The target is a bacterial YlxP-like protein.

Target sequence: MVIGSIVLDLYIPHATSLKEKRMIVRSLKEKLKSKFNVSVSEVGNQDLWQSANIAVVFVSPEKRQTEKIMQSIINFVETNFPDIYINIYKELI

Starting nanobody binder, numbered sequentially: QVQLQESGGGLVQAGGSLRLSCAASGTTSSILITGWYRQAPGKEREFVATIIWDGRTFYADSVKGRFTISRDNAKNTVYLQMNSLKPEDTAVYYCAVFLKGSKGYDYWGQGTQVTVSS

Co-folded model of the target and the binder:
Amino acid sequence: MVIGSIVLDLYIPHATSLKEKRMIVRSLKEKLKSKFNVSVSEVGNQDLWQSANIAVVFVSPEKRQTEKIMQSIINFVETNFPDIYINIYKELI
Amino acid sequence: QVQLQESGGGLVQAGGSLRLSCAASGTTSSILITGWYRQAPGKEREFVATIIWDGRTFYADSVKGRFTISRDNAKNTVYLQMNSLKPEDTAVYYCAVFLKGSKGYDYWGQGTQVTVSS
Repeated sequence: MVIGSIVLDLYIPHATSLKEKRMIVRSLKEKLKSKFNVSVSEVGNQDLWQSANIAVVFVSPEKRQTEKIMQSIINFVETNFPDIYINIYKELI
Repeated sequence: QVQLQESGGGLVQAGGSLRLSCAASGTTSSILITGWYRQAPGKEREFVATIIWDGRTFYADSVKGRFTISRDNAKNTVYLQMNSLKPEDTAVYYCAVFLKGSKGYDYWGQGTQVTVSS
């Protein structure tokens, strides 16, 4: 059993309020959950409303499949949210 | 303990220039995002400028063409060059940072006063 963990640091240049950021982040979370079998949550302090941090976690039977799923998630986010700037941290546990 | 120190504020005549600095100390982590924000008395805090991990910059419409954000990664310091200052730029200026490896927690400075006289 391997746990895949991805932390996405997001910068959203067009978010002008906490409400706008929440709407954009909710859309990202829902699309991830719709496409992948993952748990998704916001983490950390959110006073910087153009910034958000998202944790994506899933369980997989083996390391190689976990790495493939992680890459698929990354590709999906980069393709479907080209106007959001994303910094990515990956971890296998 | 992460600490942010803003500096470079002061009193300046309209049309003048100031350069603000935001230095991070108490950490060896790289700055991923730095934002400058300002708040005038009785008004809500507003966005001024941001620089992110790949060096891209973003500005509020009210400061585009007059303000420039830049970064010195070796010093963990971000600068805001403010040119062609106007009385409406009068505010307390805050920097805020997000560091690599933090749990999504941002840090704020105590602010530096900028006063632009007509």

None of these binders has been made or tested, and all structures and outcomes are computed predictions.

Q: The starting binder has no reliable pose, so its contacts are unknown. Imagine it with p.Gly104Ala and p.Asp106Gln in CDR3. How would affinity compare?

A: Predicted affinity is lower. Adding a methyl group and removing a charge leaves the pose unresolved.

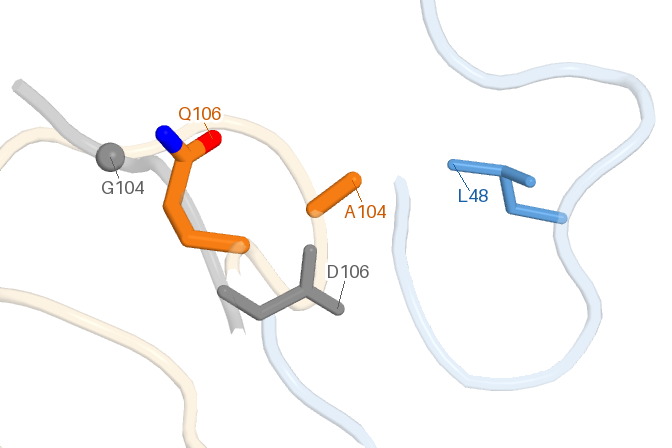
p.Gly104Ala and p.Asp106Gln near target Leu48, overlaid on the variant's pose, with old side chains gray, new ones orange and target residues blue. Only one of the repeated predictions is pictured each time, with dashes for its possible hydrogen bonds; only those that persist from model to model count as bonds in the text.

Q: Do p.Ile33Thr in CDR1 and p.Trp53Tyr in CDR2, both without known contacts, favour or disfavour binding?

A: They are predicted to disfavour it. Both reduce hydrophobic surface, but no dependable pose links that to the result.

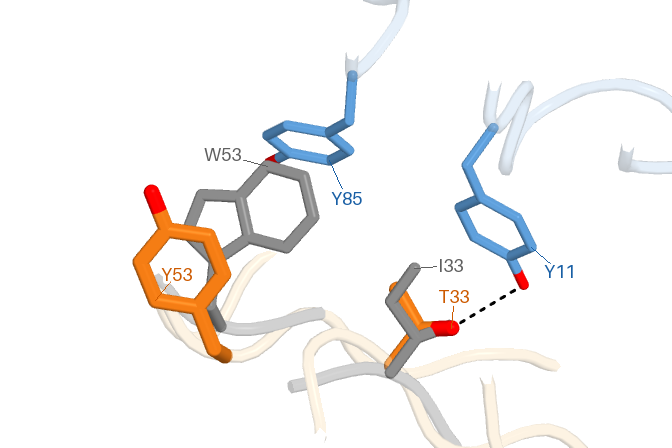
Overlay of p.Trp53Tyr and p.Ile33Thr near target Tyr11 and Tyr85.

Q: Is p.Thr28Ile, at a CDR1 position with no established partner, better, worse or the same?

A: Worse, by prediction. The greasier side chain brings no trustworthy pose, and the cause is unclear.

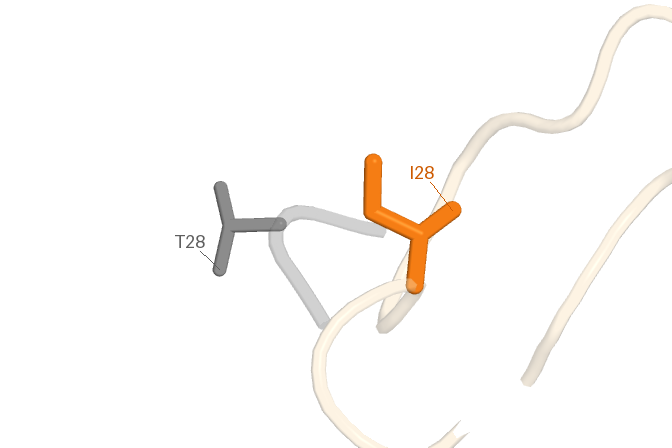
Overlay of p.Thr28Ile, with no target residue close enough to draw.

Q: How does a variant with p.Thr50Leu in CDR2 and p.Tyr105Phe in CDR3, where contacts are also unknown, compare with the start?

A: Its predicted affinity falls short. Each mutation removes a hydroxyl, and placement stays too uncertain to explain the drop.

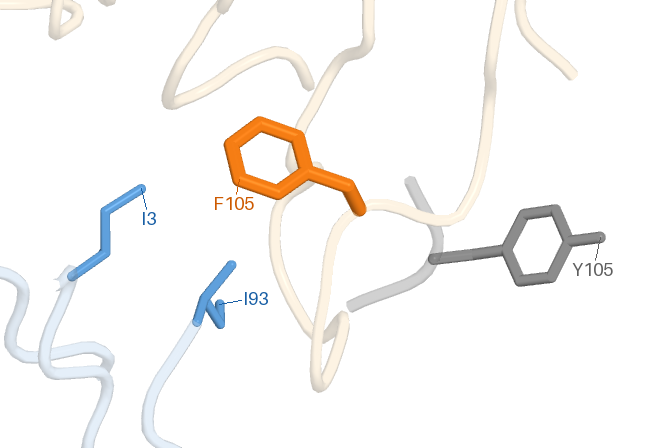
Overlay of p.Tyr105Phe near target Ile3 and Ile93.

Q: Imagine p.Phe58Met in CDR2 with p.Asp106Lys, again without known contacts. How would affinity compare?

A: Computed affinity is lower. A ring is lost and a charge reversed, with no credible pose to show which matters.

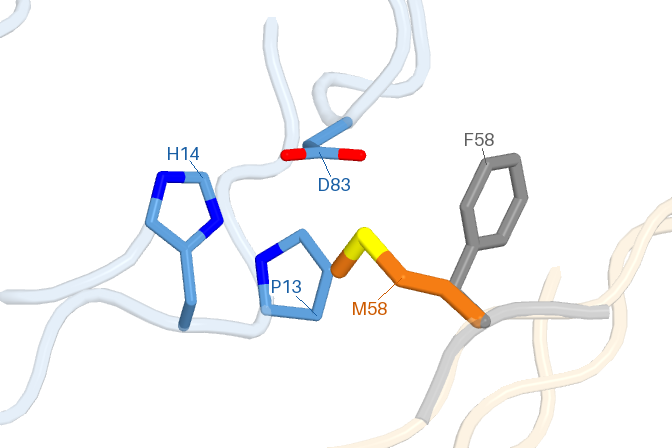
Overlay of p.Phe58Met near target Pro13, His14 and Asp83.

Q: Does p.Phe98His, at a CDR3 position with no known partner, favour or disfavour binding?

A: It is predicted to favour binding and is carried forward. A defined pose emerges, with His98 resting against target Ser51 and hydrogen-bonding to target Asn53. Histidine's smaller, polar ring probably suits these polar strand residues better than phenylalanine does.

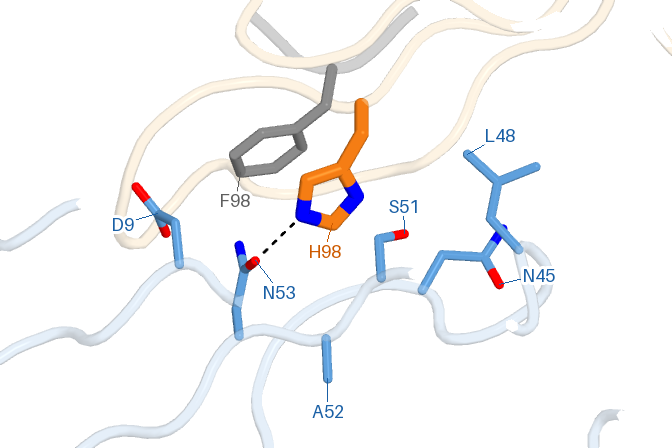
p.Phe98His among target Asp9, Leu48, Ser51 and Asn53.

Q: Binder His98 meets target Ser51 and Asn53, while binder Gly104 grazes target Gly44, Asn45 and Asn53. Is p.His98Ala with p.Gly104Thr better, worse or the same?

A: Far worse in the prediction, and the pose becomes unreliable. Alanine may fill too little space, or threonine may crowd a spot suited to glycine. This step cannot separate the two.

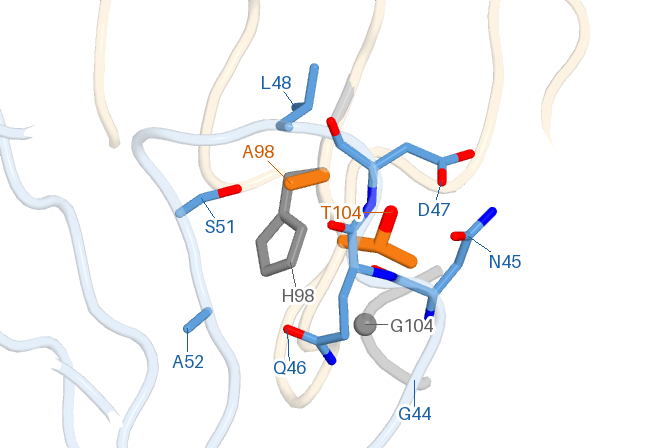
Overlay of p.His98Ala and p.Gly104Thr near target Gly44, Asn45 and Ser51.

Q: Binder Trp53 lies against target Tyr11, Tyr85, Ile86 and Asn87. How does p.Trp53Arg compare with the best design so far?

A: Its predicted affinity falls far short, and no clear pose survives. This largely aromatic patch probably needs tryptophan's broad, flat face, which a flexible, charged side chain replaces poorly.

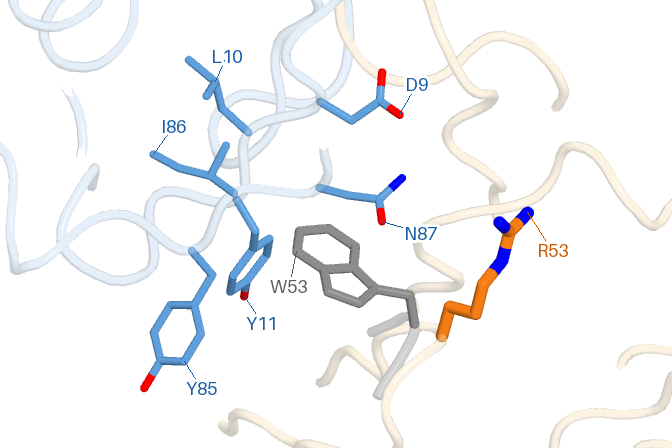
Overlay of p.Trp53Arg near target Tyr11, Tyr85, Ile86 and Asn87.

Q: Binder Thr50 touches and hydrogen-bonds to target Tyr11. Imagine p.Thr50Arg alone. How would affinity compare?

A: Predicted affinity is much lower, with no dependable pose. Arginine is likely too long for a site where threonine offers a hydroxyl at close range.

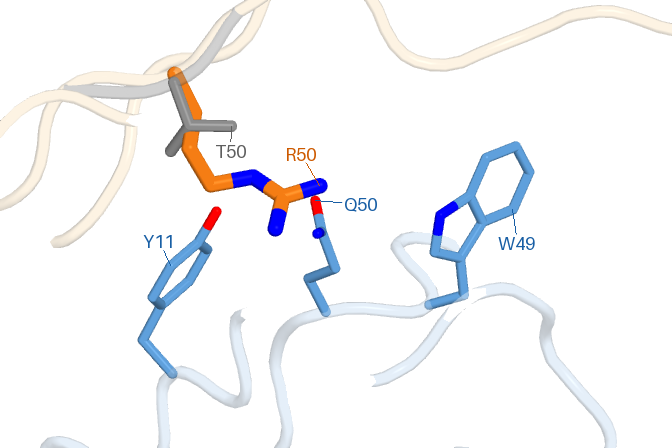
Overlay of p.Thr50Arg near target Tyr11, Trp49 and Gln50.

Q: Arg56 in the binder's CDR2 leans on target Tyr85, and Ser102 in CDR3 brushes target Val7. Do p.Arg56Lys and p.Ser102Pro favour or disfavour binding?

A: They favour it in the model, and both are kept. Lys56 still leans on target Tyr85, and Pro102 skims target Val7 and Asn53. Binder His98 moves its hydrogen bond from target Asn53 to Asp9. Binder Asp106 gains a backbone hydrogen bond to target Asn45 and loses its bond to the target's Asp47 backbone. Proline may stiffen CDR3 usefully, though neither mutation is tried alone.

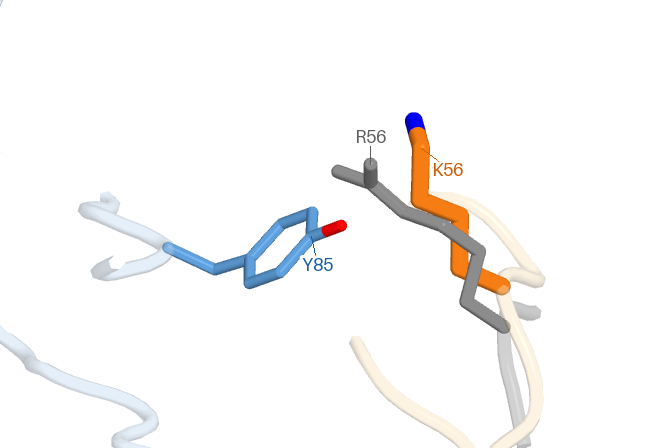
p.Arg56Lys beside target Tyr85.

Q: Ala96 at the base of CDR3 contacts target Leu48, and binder Gly104 grazes target Gly44 and Asn53. Is p.Ala96Tyr with p.Gly104Gln better, worse or the same?

A: The prediction is far worse. Tyr96 keeps the contact with target Leu48, and Gln104 even hydrogen-bonds to target Asn53. However, the hydrogen bonds from binder Thr50 to target Tyr11 and from binder Gly101 to target Asp9 disappear. The added bulk probably displaces established contacts.

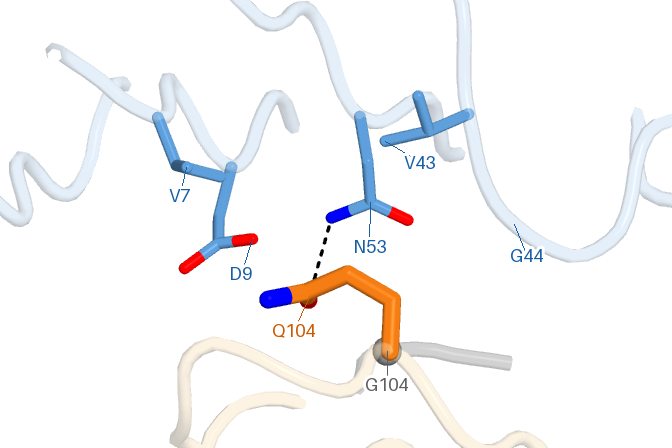
p.Gly104Gln near target Val7, Gly44 and Asn53.

Q: Binder Phe58 sits against target Tyr11, Pro13 and Tyr85. Binder Asp106 touches target Leu48 and hydrogen-bonds to its backbone and to target Asn45 and Ser51. How does p.Phe58Tyr with p.Asp106Ala compare?

A: It falls far short in predicted affinity, and the pose is uncertain. Alanine cannot make side-chain hydrogen bonds, a plausible cause, although tyrosine's extra hydroxyl could also fit badly.

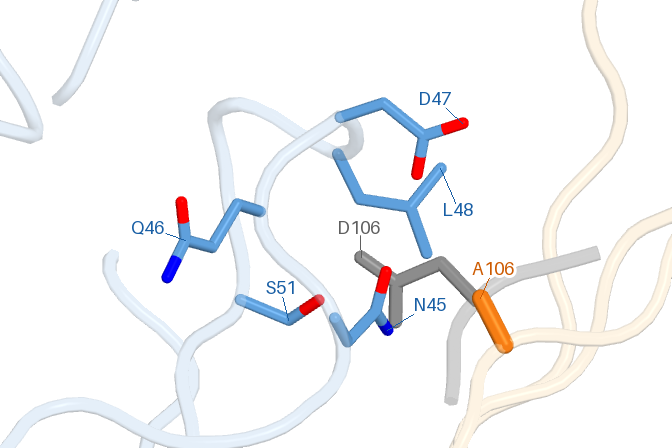
p.Asp106Ala beside the target's Asn45 to Leu48 loop and Ser51.

Q: Leu32 in CDR1 contacts target Asp9 and Asn87, while Leu99 in CDR3 only brushes target Asp9. Imagine p.Leu32Met with p.Leu99Tyr. How would affinity compare?

A: Modelled affinity is lower. Met32 retains only target Asp9, and Tyr99 hardly reaches target Asn53. Binder His98 leaves target Asp9 to bond with Asn53. The loop seems to shift unprofitably, even though binder Pro102 now settles against target Val7.

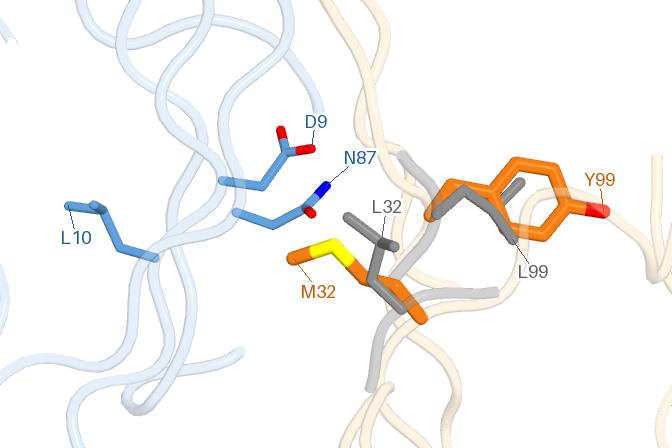
p.Leu32Met and p.Leu99Tyr near target Asp9, Leu10 and Asn87.

Q: Binder Ile33 touches target Tyr11, and binder Phe58 meets target Tyr11, Pro13 and Tyr85. Do p.Ile33Thr and p.Phe58Leu favour or disfavour binding?

A: They are predicted to disfavour it strongly, leaving no reliable pose. Both shrink the hydrophobic cover around target Tyr11, so either or both could be responsible.

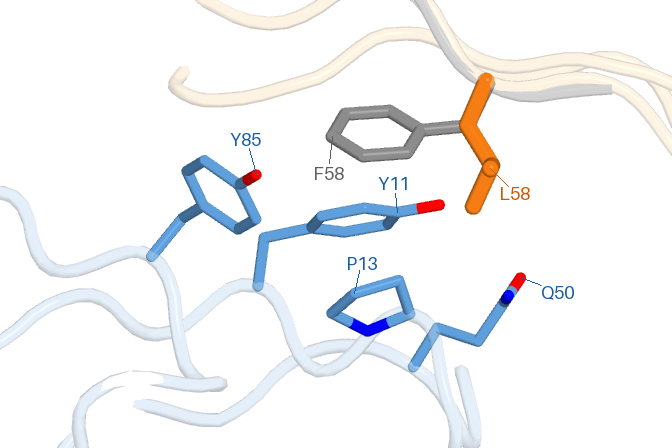
Overlay of p.Phe58Leu near target Tyr11, Pro13 and Tyr85.

Q: Binder Leu99 brushes target Asp9, to which the backbone of Gly101 in CDR3 hydrogen-bonds. Is p.Leu99Phe with p.Gly101Leu better, worse or the same?

A: Far worse, as computed. Leu101 lies against target Val7 and Val43, and Phe99 skims target Asn53. Target Asp9 loses its hydrogen bonds to binder positions 98 and 101, and the new hydrophobic contacts apparently fail to make up for that.

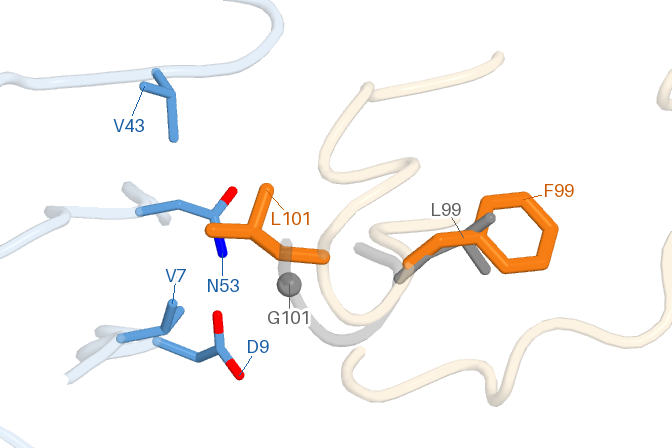
p.Gly101Leu and p.Leu99Phe near target Val7, Asp9, Val43 and Asn53.

Q: In CDR2, Ile52 contacts target Tyr11 and Tyr85, and Lys56 contacts target Tyr85. How does p.Ile52Ser with p.Lys56Leu compare with the best design so far?

A: Predicted affinity falls well short. Leu56 holds on to target Tyr85, but Ser52 reaches only target Tyr11, and binder Trp53 loses both tyrosines. Isoleucine may help seat its tryptophan neighbour, though the change at 56 could contribute.

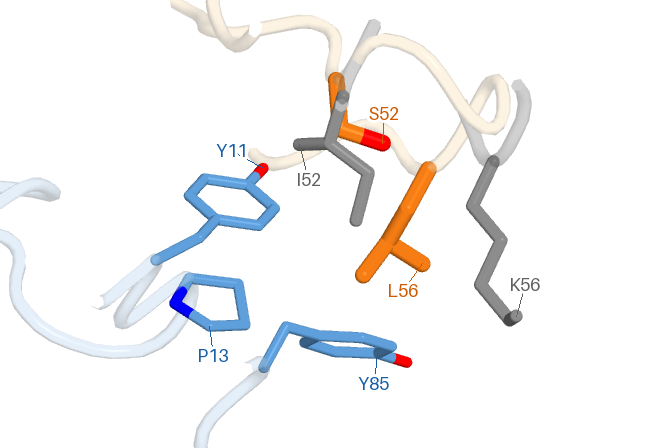
p.Ile52Ser and p.Lys56Leu near target Tyr11, Pro13 and Tyr85.

Q: Binder His98 hydrogen-bonds to target Asp9 and Ser51 and also touches target Ala52 and Asn53. Binder Gly101 bonds to target Asp9 through its backbone. Imagine p.His98Val with p.Gly101Arg. How would affinity compare?

A: Predicted affinity is much higher, and both mutations are carried forward. Val98 only grazes target Gln46, Leu48 and Ser51, and Arg101 has no lasting target contact. The gain appears at binder Lys103, which now forms a salt bridge with target Asp9 and lies against target Val7 and Asn53. The pair probably rearranges CDR3 so that lysine replaces the lost hydrogen bonds with a charged partner for the aspartate. Neither mutation can be credited alone.

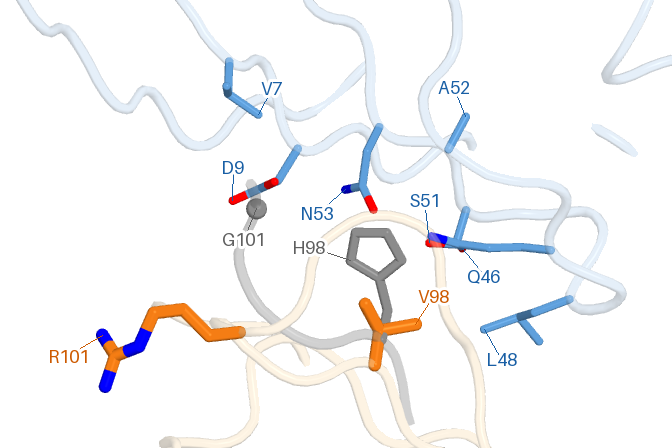
p.His98Val and p.Gly101Arg near target Val7, Asp9, Leu48, Ser51 and Asn53.

Q: Binder Phe58 still meets target Tyr11, Pro13 and Tyr85. Binder Asp106 lies along target Gln46 to Leu48, bonding to the backbone of Asp47 and Leu48 despite Asp47's like charge. Do p.Phe58Met and p.Asp106Ser favour or disfavour binding?

A: They strongly disfavour predicted binding, and the pose is no longer clear. Any relief from charge repulsion seems outweighed by losing the aromatic ring, the carboxylate's backbone bonds, or both.

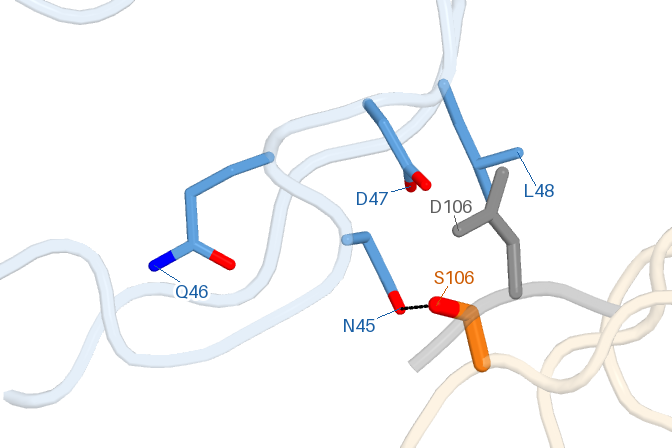
p.Asp106Ser beside target Asn45, Gln46, Asp47 and Leu48.

Q: Binder Leu32 contacts target Asp9, and binder Tyr105 lightly touches target Gln46 and Asn53. Is p.Leu32Val with p.Tyr105Phe better, worse or the same?

A: About the same by prediction, so neither is kept. Val32 retains target Asp9, which binder Trp53 now also touches, and Phe105 grazes target Gln46. These conservative changes probably spare the contacts that matter most.

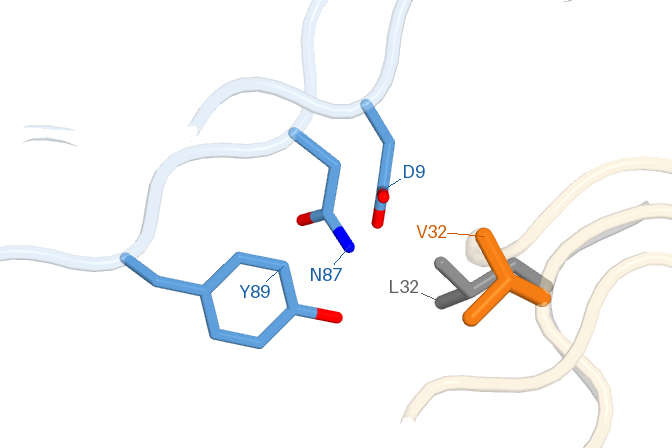
p.Leu32Val near target Asp9, Asn87 and Tyr89.

The best design overall differs from the start by p.Arg56Lys, p.Phe98Val, p.Gly101Arg and p.Ser102Pro. It has a confidently modelled interface and is predicted to bind far better.

Final sequence: QVQLQESGGGLVQAGGSLRLSCAASGTTSSILITGWYRQAPGKEREFVATIIWDGKTFYADSVKGRFTISRDNAKNTVYLQMNSLKPEDTAVYYCAVVLKRPKGYDYWGQGTQVTVSS

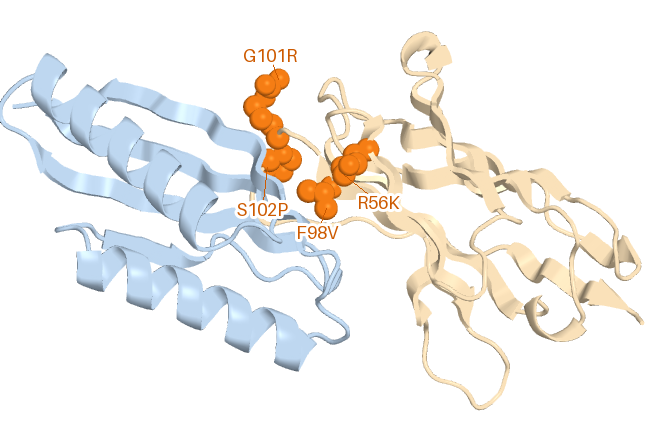
The final complex, with the target pale blue, the binder pale orange and side chains that differ from the start as orange spheres.

The predictions favour hydrophobic and aromatic cover for the target's Tyr11, Pro13 and Tyr85, supplied by binder Ile33, Ile52, Trp53 and Phe58, with compact Thr50 hydrogen-bonding to target Tyr11. Target Asp9 is best served by a positive partner, here binder Lys103, next to a Gly104 whose backbone bonds to target Asn53. The target's Gln46 to Gln50 loop takes backbone hydrogen bonds from binder Asp106 and aromatic contacts from framework Tyr37, Phe47 and Trp108, which are never varied.

The clearest things to avoid are arginine at binder position 50 or 53, each tried alone. Evidence from paired mutations also argues against replacing binder Phe58, Gly104 or Asp106, shrinking Ile33 or Ile52, putting aromatic bulk at 96 or 99, and leaving target Asp9 without a polar partner. Binder positions 32 and 105 appear to tolerate modest trimming.